The target is a cytoplasmic protein from Photorhabdus. Its site combines helical surfaces with a short stretch of strand and nearby loops.

Target sequence: MRVISRTPFIEAQKRFPNERDAIQGVYLLLKSLNVKTPLELKQYFPSLDRFKYRARWWCIDIGGNNVRLLAFIEFSMGHCYIKHILSHTEYDKLTDYYRRNRA

Starting nanobody: EVQLVESGGGLVQPGGSLRLSCAASGRTSRILSMAWYRQAPGKGRELVAGIAPYLRPDYADSVKGRFTISRDNAKNTLYLQMNSLRPEDTAVYYCAASNAFFPGGLSRMRRYINYWGQGTLVTVSS

The two are predicted to dock like this:
């Protein structure tokens, strides 16, 4: 897939050093994949789940329950726009924000 | 379809060594994660060691420092080097493969295994 961009992954590796290899592995695998549907992507990332409060936003767990990736994914074009790479606590706050500020 | 065939099991004395091999054949390009599981008599299957692209190998605490997992992608073969063997390592050892990636560690792999081998018996006894 075309992953836009690498910068959030580099920043997340600095913030979450214990998860560095996992964060880099997710980036490299996403970049290498040629998938056209959410079902196909979920075969590679079983934790893939829809983000309830924004259309076409998806979440992937990294480091068990420690780090979460949130992205807008346009499957028809194979484009993945990284929105956030967050701790569990930050993710809960962000979820609460988007619930109150629905599009 | 993928087929996994283990070999290298046998009888060995405590403190001895064995090298297990798992030959993968068929549509192996879809395999991302591979692991060794073992089943001792009267117990369920437990993860021994796992390997995936971009990640360091993962080991059960009971085998760390004694066992080494490796994968030869050119030969489509998974290995387990077992050193300093103990009677409690006695089990049937299974090769397992998954099409999925587990960035948080291989503890979640069990439910997403696509292929199992038939197993190879390792007996550690005087």
């Amino acid at each position: 897939m075309r992953v836009i961009s690498r910068t959030p992954f580099i920043e997340a590796q600095k913030r979450f050093p214990n998860e560095r290899d996992a964060i880099q592995g997710v980036y490299l695998l996403l970049k290498s994949l040629n998938v056209k549907t959410p079902l196909e992507l979920k075969q590679y990332f079983p934790s893939l789940d829809r983000f309830k409060y924004r259309a076409r936003w998806w979440c992937i767990d990294i480091g068990g329950n420690n780090v979460r990736l949130l992205a807008f994914i346009e499957f028809s074009m194979g484009h993945c726009y990284i929105k956030h790479i967050l701790s569990h606590t930050e993710y809960d706050k962000l979820t609460d924000y988007y619930r109150r500020n629905r599009a | 379809e993928v087929q996994l065939v283990e070999s290298g099991g046998g009888l060995v004395q405590p403190g001895g060594s064995l090298r297990l091999s798992c030959a993968a054949s068929g549509r192996t390009s879809r395999i991302l994660s591979m692991a060794w599981y073992r089943q001792a008599p009267g117990k369920g299957r437990e993860l021994v060691a796992g390997i995936a692209p971009y990640l360091r190998p993962d080991y059960a605490d009971s085998v760390k420092g004694r066992f080494t997992i490796s994968r030869d992608n050119a030969k489509n073969t998974l290995y387990l080097q077992m050193n300093s063997l103990r009677p409690e390592d006695t089990a049937v050892y299974y090769c397992a493969a998954s099409n999925a990636f587990f960035p948080g560690g291989l503890s979640r792999m069990r439910r997403y295994i696509n292929y199992w081998g038939q197993g190879t018996l390792v007996t550690v006894s005087s």

Numbering runs sequentially along each chain, without an antibody scheme. The site includes the target's nonpolar V26, L28, L29, Y44, F45 and P46 and its acidic D21 and D61. The nanobody meets it with three binding loops, CDR1, CDR2 and CDR3. All structures and binding effects here are predicted, and none is measured.

Each round changes the template, the best nanobody so far, beginning with the starting sequence.

## Round 1

Problem: What do N99V and I113V, both in CDR3, do?

Solution: The model rates the variant more likely to bind, so it becomes the template. Position 99 only grazes target Q43 and Y44 before and after, and 113 makes no stable contact. The contacts do not explain the gain.

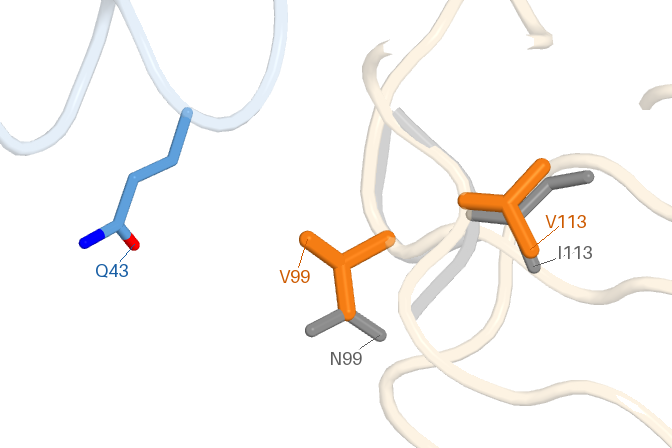
N99V and I113V with target Q43, showing old side chains in gray, new ones in orange and the target in blue. The close-ups each come from a single predicted structure, whose polar contacts are dashed; the text follows the consensus of the predictions, so the two can differ.

## Round 2

Problem: How does the template respond to F101N and Y112L in CDR3?

Solution: Predicted binding becomes far less likely. In the template, F101 lies against target G25, V26, L29 and F45 and forms a backbone hydrogen bond with target Y44, while Y112 rests on target P46. The variant cannot be placed confidently, perhaps because it gives up two rings that cover nonpolar surface.

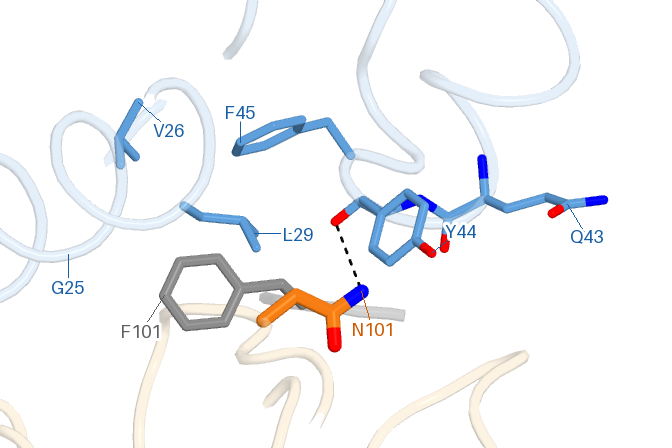
F101N with target G25, V26, L29, Y44 and F45.

## Round 3

Problem: What follows from Y54H in CDR2 with F101L in CDR3?

Solution: This variant is far less likely to bind, by the model. Y54 touches target G25, L28 and L29, whereas histidine keeps only L28. L101 retains the backbone bond but packs against target L29 alone. Other contacts shift too, and the smaller side chains probably cover the helix less completely.

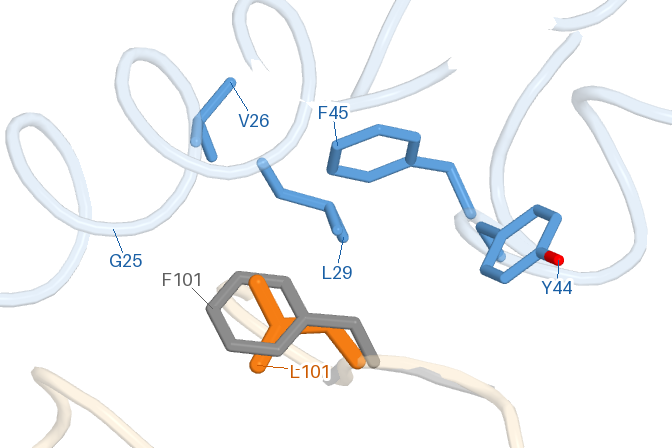
F101L with target G25, V26, L29, Y44 and F45.

## Round 4

Problem: How do Y54K in CDR2 and A100V in CDR3 fare?

Solution: The model finds binding much less likely and offers no reliable pose. Lysine puts a charge where Y54 meets the target's leucines, and valine adds bulk where A100 meets target P46. Either could be responsible.

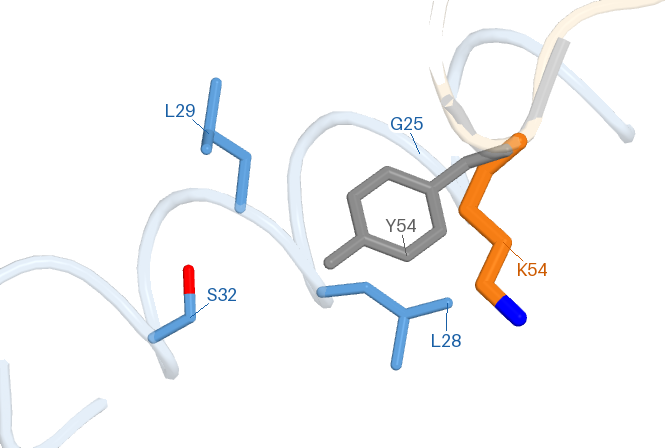
Y54K laid onto the template's pose, with target G25, L28, L29 and S32.

## Round 5

Problem: What about Y54L in CDR2 with G104R in CDR3?

Solution: Computed chances of binding fall sharply, and the variant's placement is uncertain. Leucine stays nonpolar but lacks the broad ring of Y54. The template's G104 makes a backbone hydrogen bond with target G64, a close approach that may leave little room for arginine.

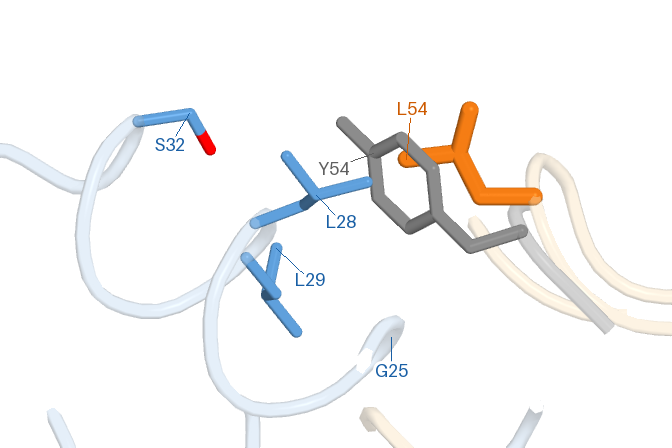
Y54L laid onto the template's pose, with target G25, L28, L29 and S32.

## Round 6

Problem: What happens when Y54R accompanies F101N?

Solution: Binding is far less likely, by the model, and no dependable pose emerges. Both original rings contact target G25 and L29, so two polar replacements plausibly mismatch the same greasy patch.

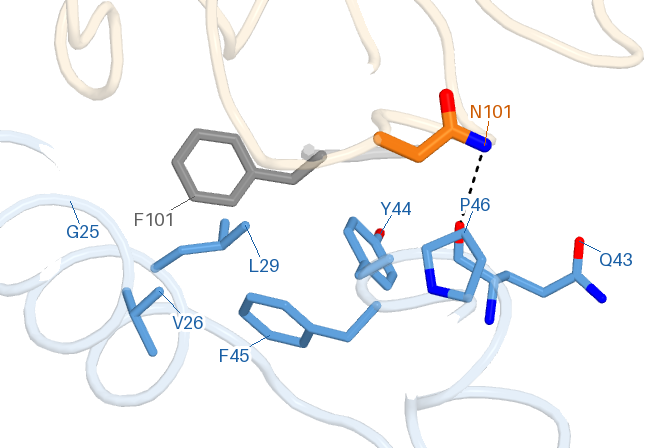
F101N with target G25, V26, L29 and Q43 through P46.

## Round 7

Problem: What is the effect of L55I in CDR2 and V99Y in CDR3?

Solution: The model judges binding about equally likely, and the template stays. L55 brushes target D21 and A22, while isoleucine brushes D21 and G25. Tyrosine at 99, like valine, hardly reaches target Q43 and Y44. Both positions appear peripheral.

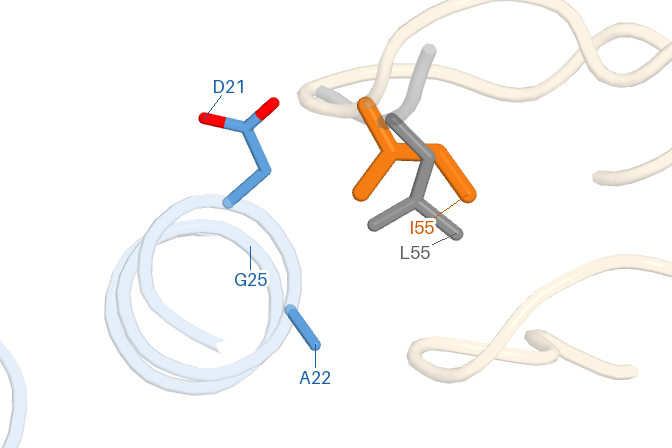
L55I with target D21, A22 and G25.

## Round 8

Problem: How do P53I in CDR2 and S107R in CDR3 affect the design?

Solution: It is more likely to bind, by the model, and both changes enter the template. Neither position holds a target contact before or after. Elsewhere, L55 now packs against target D21 and P103 against target I62, which suggests an indirect effect through loop shape.

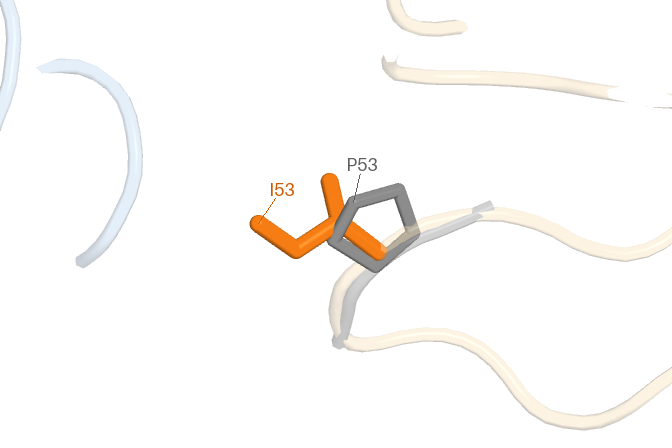
P53I, with no target residue close enough to draw.

## Round 9

Problem: What comes of V99I and G104L in CDR3?

Solution: The modelled likelihood of binding drops steeply. Position 99 still skims target Q43 and Y44. G104 only grazes target G63 and G64 in this template, whereas leucine packs along target D61 through G64. Added contact is thus no guarantee of improvement, and the loop may need glycine's backbone freedom.

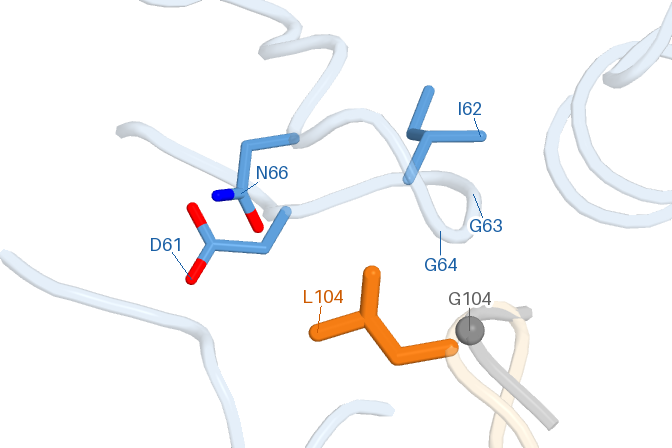
G104L with target D61 through G64 and N66.

## Round 10

Problem: How does R56H in CDR2 perform alongside V99W in CDR3?

Solution: The pair makes binding less likely, by the model. The salt bridge from R56 to target D21 gives way to a hydrogen bond and packing, and L55 loses its packing on that aspartate. W99 remains marginal. Histidine is mostly uncharged, so lost charge pairing is a plausible cause.

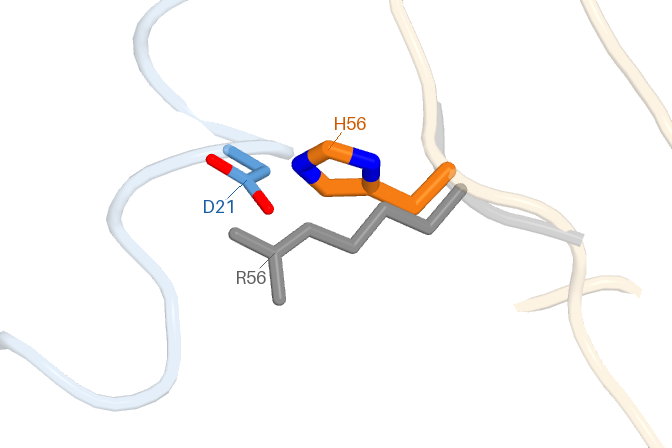
R56H with target D21.

## Round 11

Problem: What do G105N and R108G do in CDR3?

Solution: They make predicted binding more likely, and the variant becomes the template. N105 rests against target G64, where glycine has no steady contact. R108 pairs with target D61 in the starting design but has no stable partner by this round, and neither does G108. P103 also gains packing on target A22, while L55 loses it on target D21. Either change could account for the benefit.

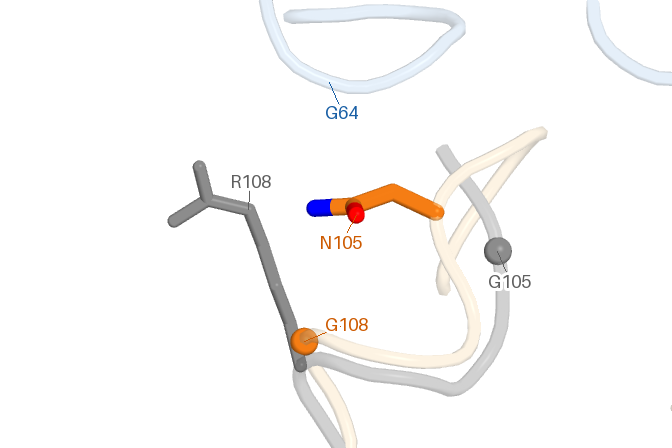
G105N and R108G with target G64.

## Round 12

Problem: What results from R30S in CDR1 and Y112F in CDR3?

Solution: The computed likelihood of binding is essentially unchanged, so neither is kept. Position 30 has no lasting target contact either way. F112 packs against target P46 as tyrosine does, suggesting that the hydroxyl is dispensable.

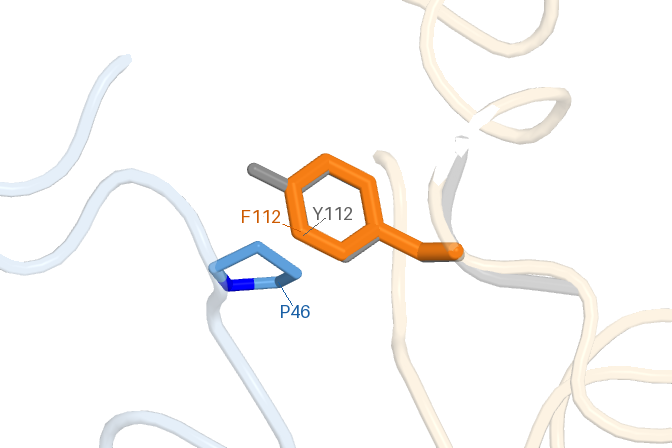
Y112F with target P46.

## Round 13

Problem: What if V99N and R107S restore two starting residues in CDR3?

Solution: The design becomes far less likely to bind, by the model. Position 99 still grazes target Q43 and Y44, and 107 still lacks a steady partner, so contacts give no explanation. At least one of V99 and R107 evidently matters in this template.

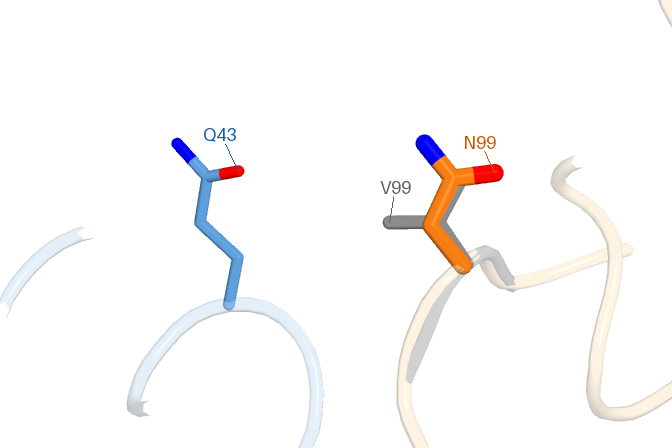
V99N with target Q43.

## Round 14

Problem: How do S98T and R110E in CDR3 compare with the template?

Solution: By the model, binding is less likely. Neither position engages the target steadily in either design, leaving the cause open. Reversing a charge might be unfavorable toward a site with acidic residues, or threonine might alter the loop's base.

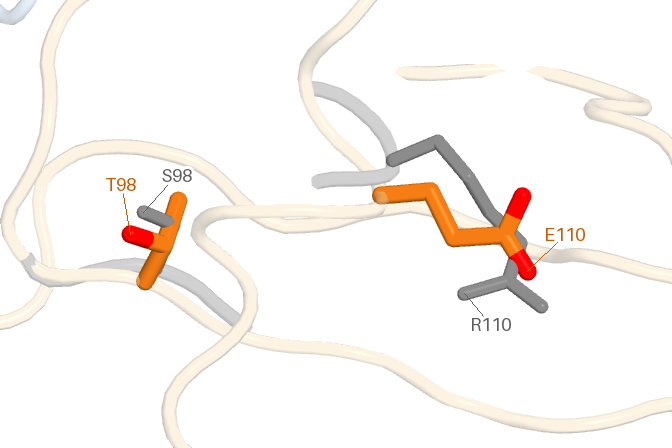
S98T and R110E, with no target residue close enough to draw.

## Round 15

Problem: What follows from F102Y and Y112N in CDR3?

Solution: The model considers this variant much less likely to bind. Y102 keeps the packing that F102 makes on target P46, but N112 scarcely reaches that proline. Aromatic rings stack well on proline, so losing the ring of Y112 is a reasonable suspect, although the new hydroxyl at 102 may also cost something.

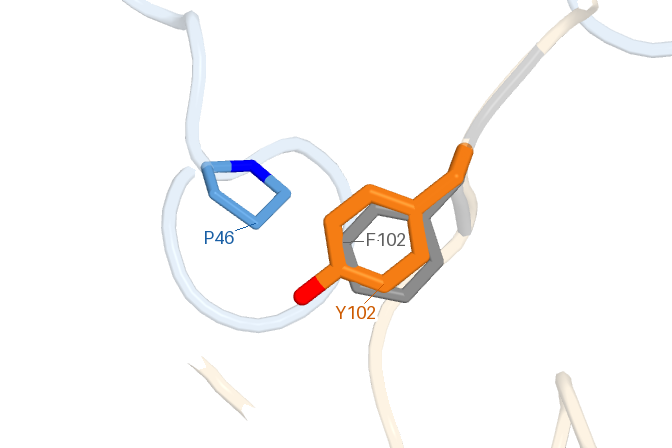
F102Y with target P46.

## Round 16

Problem: Where do V99L and P103E in CDR3 leave the design?

Solution: It is far less likely to bind, according to the model. P103 packs against target A22, V26 and I62 and has a backbone hydrogen bond to target G63. Glutamate loses V26 and that bond, and N105 loses target G64, while position 99 stays peripheral. A flexible, charged residue probably suits this spot less than rigid, nonpolar proline.

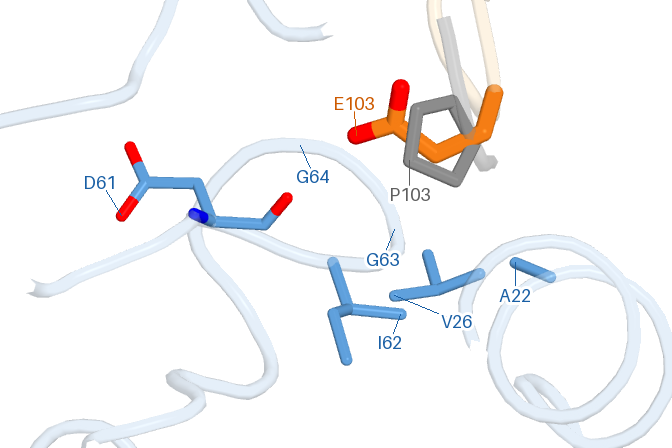
P103E with target A22, V26 and D61 through G64.

## Round 17

Problem: What is the effect of P103Y and N105Y in CDR3?

Solution: Predicted binding is much less likely, with no trustworthy pose. In the template, P103 and N105 sit against the target's I62 to G64 segment, where two large rings may not fit.

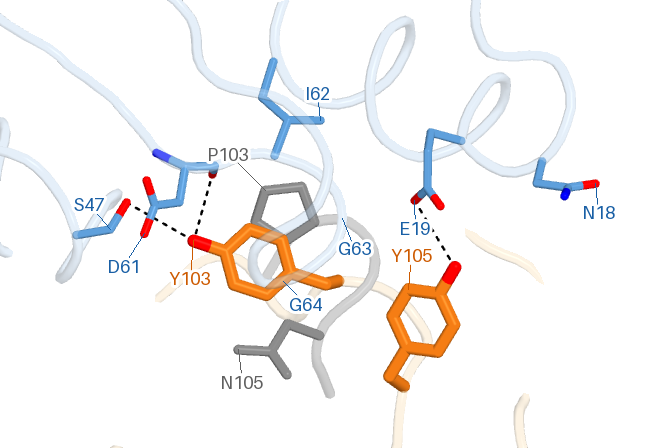
P103Y and N105Y with target N18, E19, S47 and D61 through G64.

## Round 18

Problem: How do L55Y in CDR2 and F101I in CDR3 fare?

Solution: The model makes binding far less likely and cannot settle on a pose. Branched isoleucine may fail to reproduce the flat fit of F101 among target G25, V26, L29 and F45. Tyrosine also adds bulk where L55 lightly touches target D21, A22 and G25.

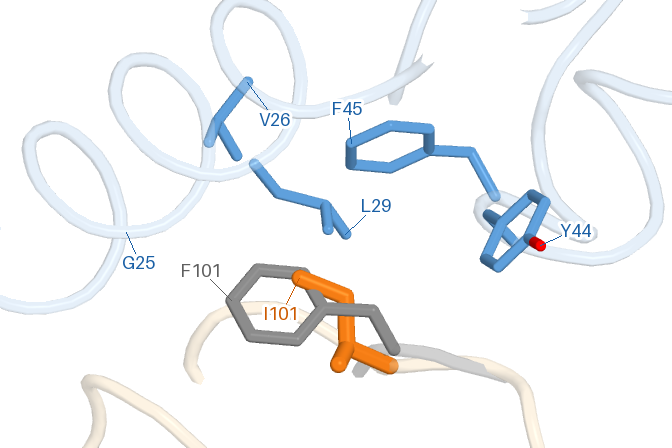
F101I with target G25, V26, L29, Y44 and F45.

## What the target wants

The best design is the template from round 11, carrying P53I, N99V, G105N, S107R, R108G and I113V. By the model, it is far more likely to bind than the start, and its interface is confidently predicted.

Final nanobody: EVQLVESGGGLVQPGGSLRLSCAASGRTSRILSMAWYRQAPGKGRELVAGIAIYLRPDYADSVKGRFTISRDNAKNTLYLQMNSLRPEDTAVYYCAASVAFFPGNLRGMRRYVNYWGQGTLVTVSS

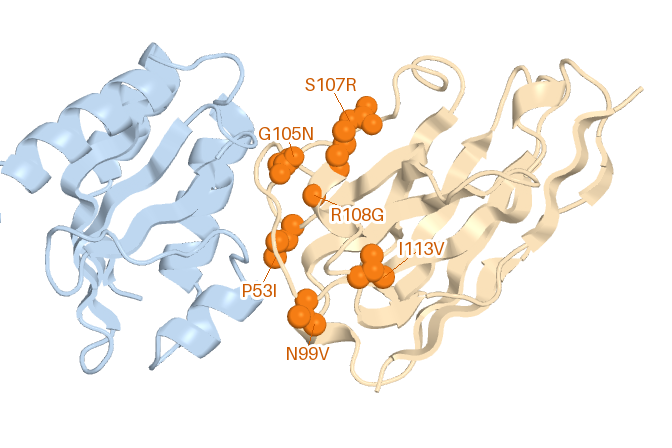
The final complex, with the target pale blue, the binder pale orange and side chains that differ from the start as orange spheres.

The predictions favor an aromatic center, with binder Y54 and F101 covering the target helix around G25 and L29, and binder L32 beside target L29 and Y44. Around target P46 they favor the binder's small A100 and rings at 102 and 112, with either tyrosine or phenylalanine at 112. Backbone hydrogen bonds join binder F101 to target Y44 and binder P103 to target G63. A positive R56 complements target D21, while the binder's compact P103, G104 and N105 follow the target's I62 to G64 segment.

The predictions also favor keeping binder V99 and R107 together, despite their slight or absent contact. They disfavor variants that remove rings at 54, 101 or 112, put bulk or charge at 103 or 104, or give up positive charge at 56 or 110, though paired changes leave each individual cause an inference. Every predicted gain comes from keeping the central side chains and changing the loop residues around them.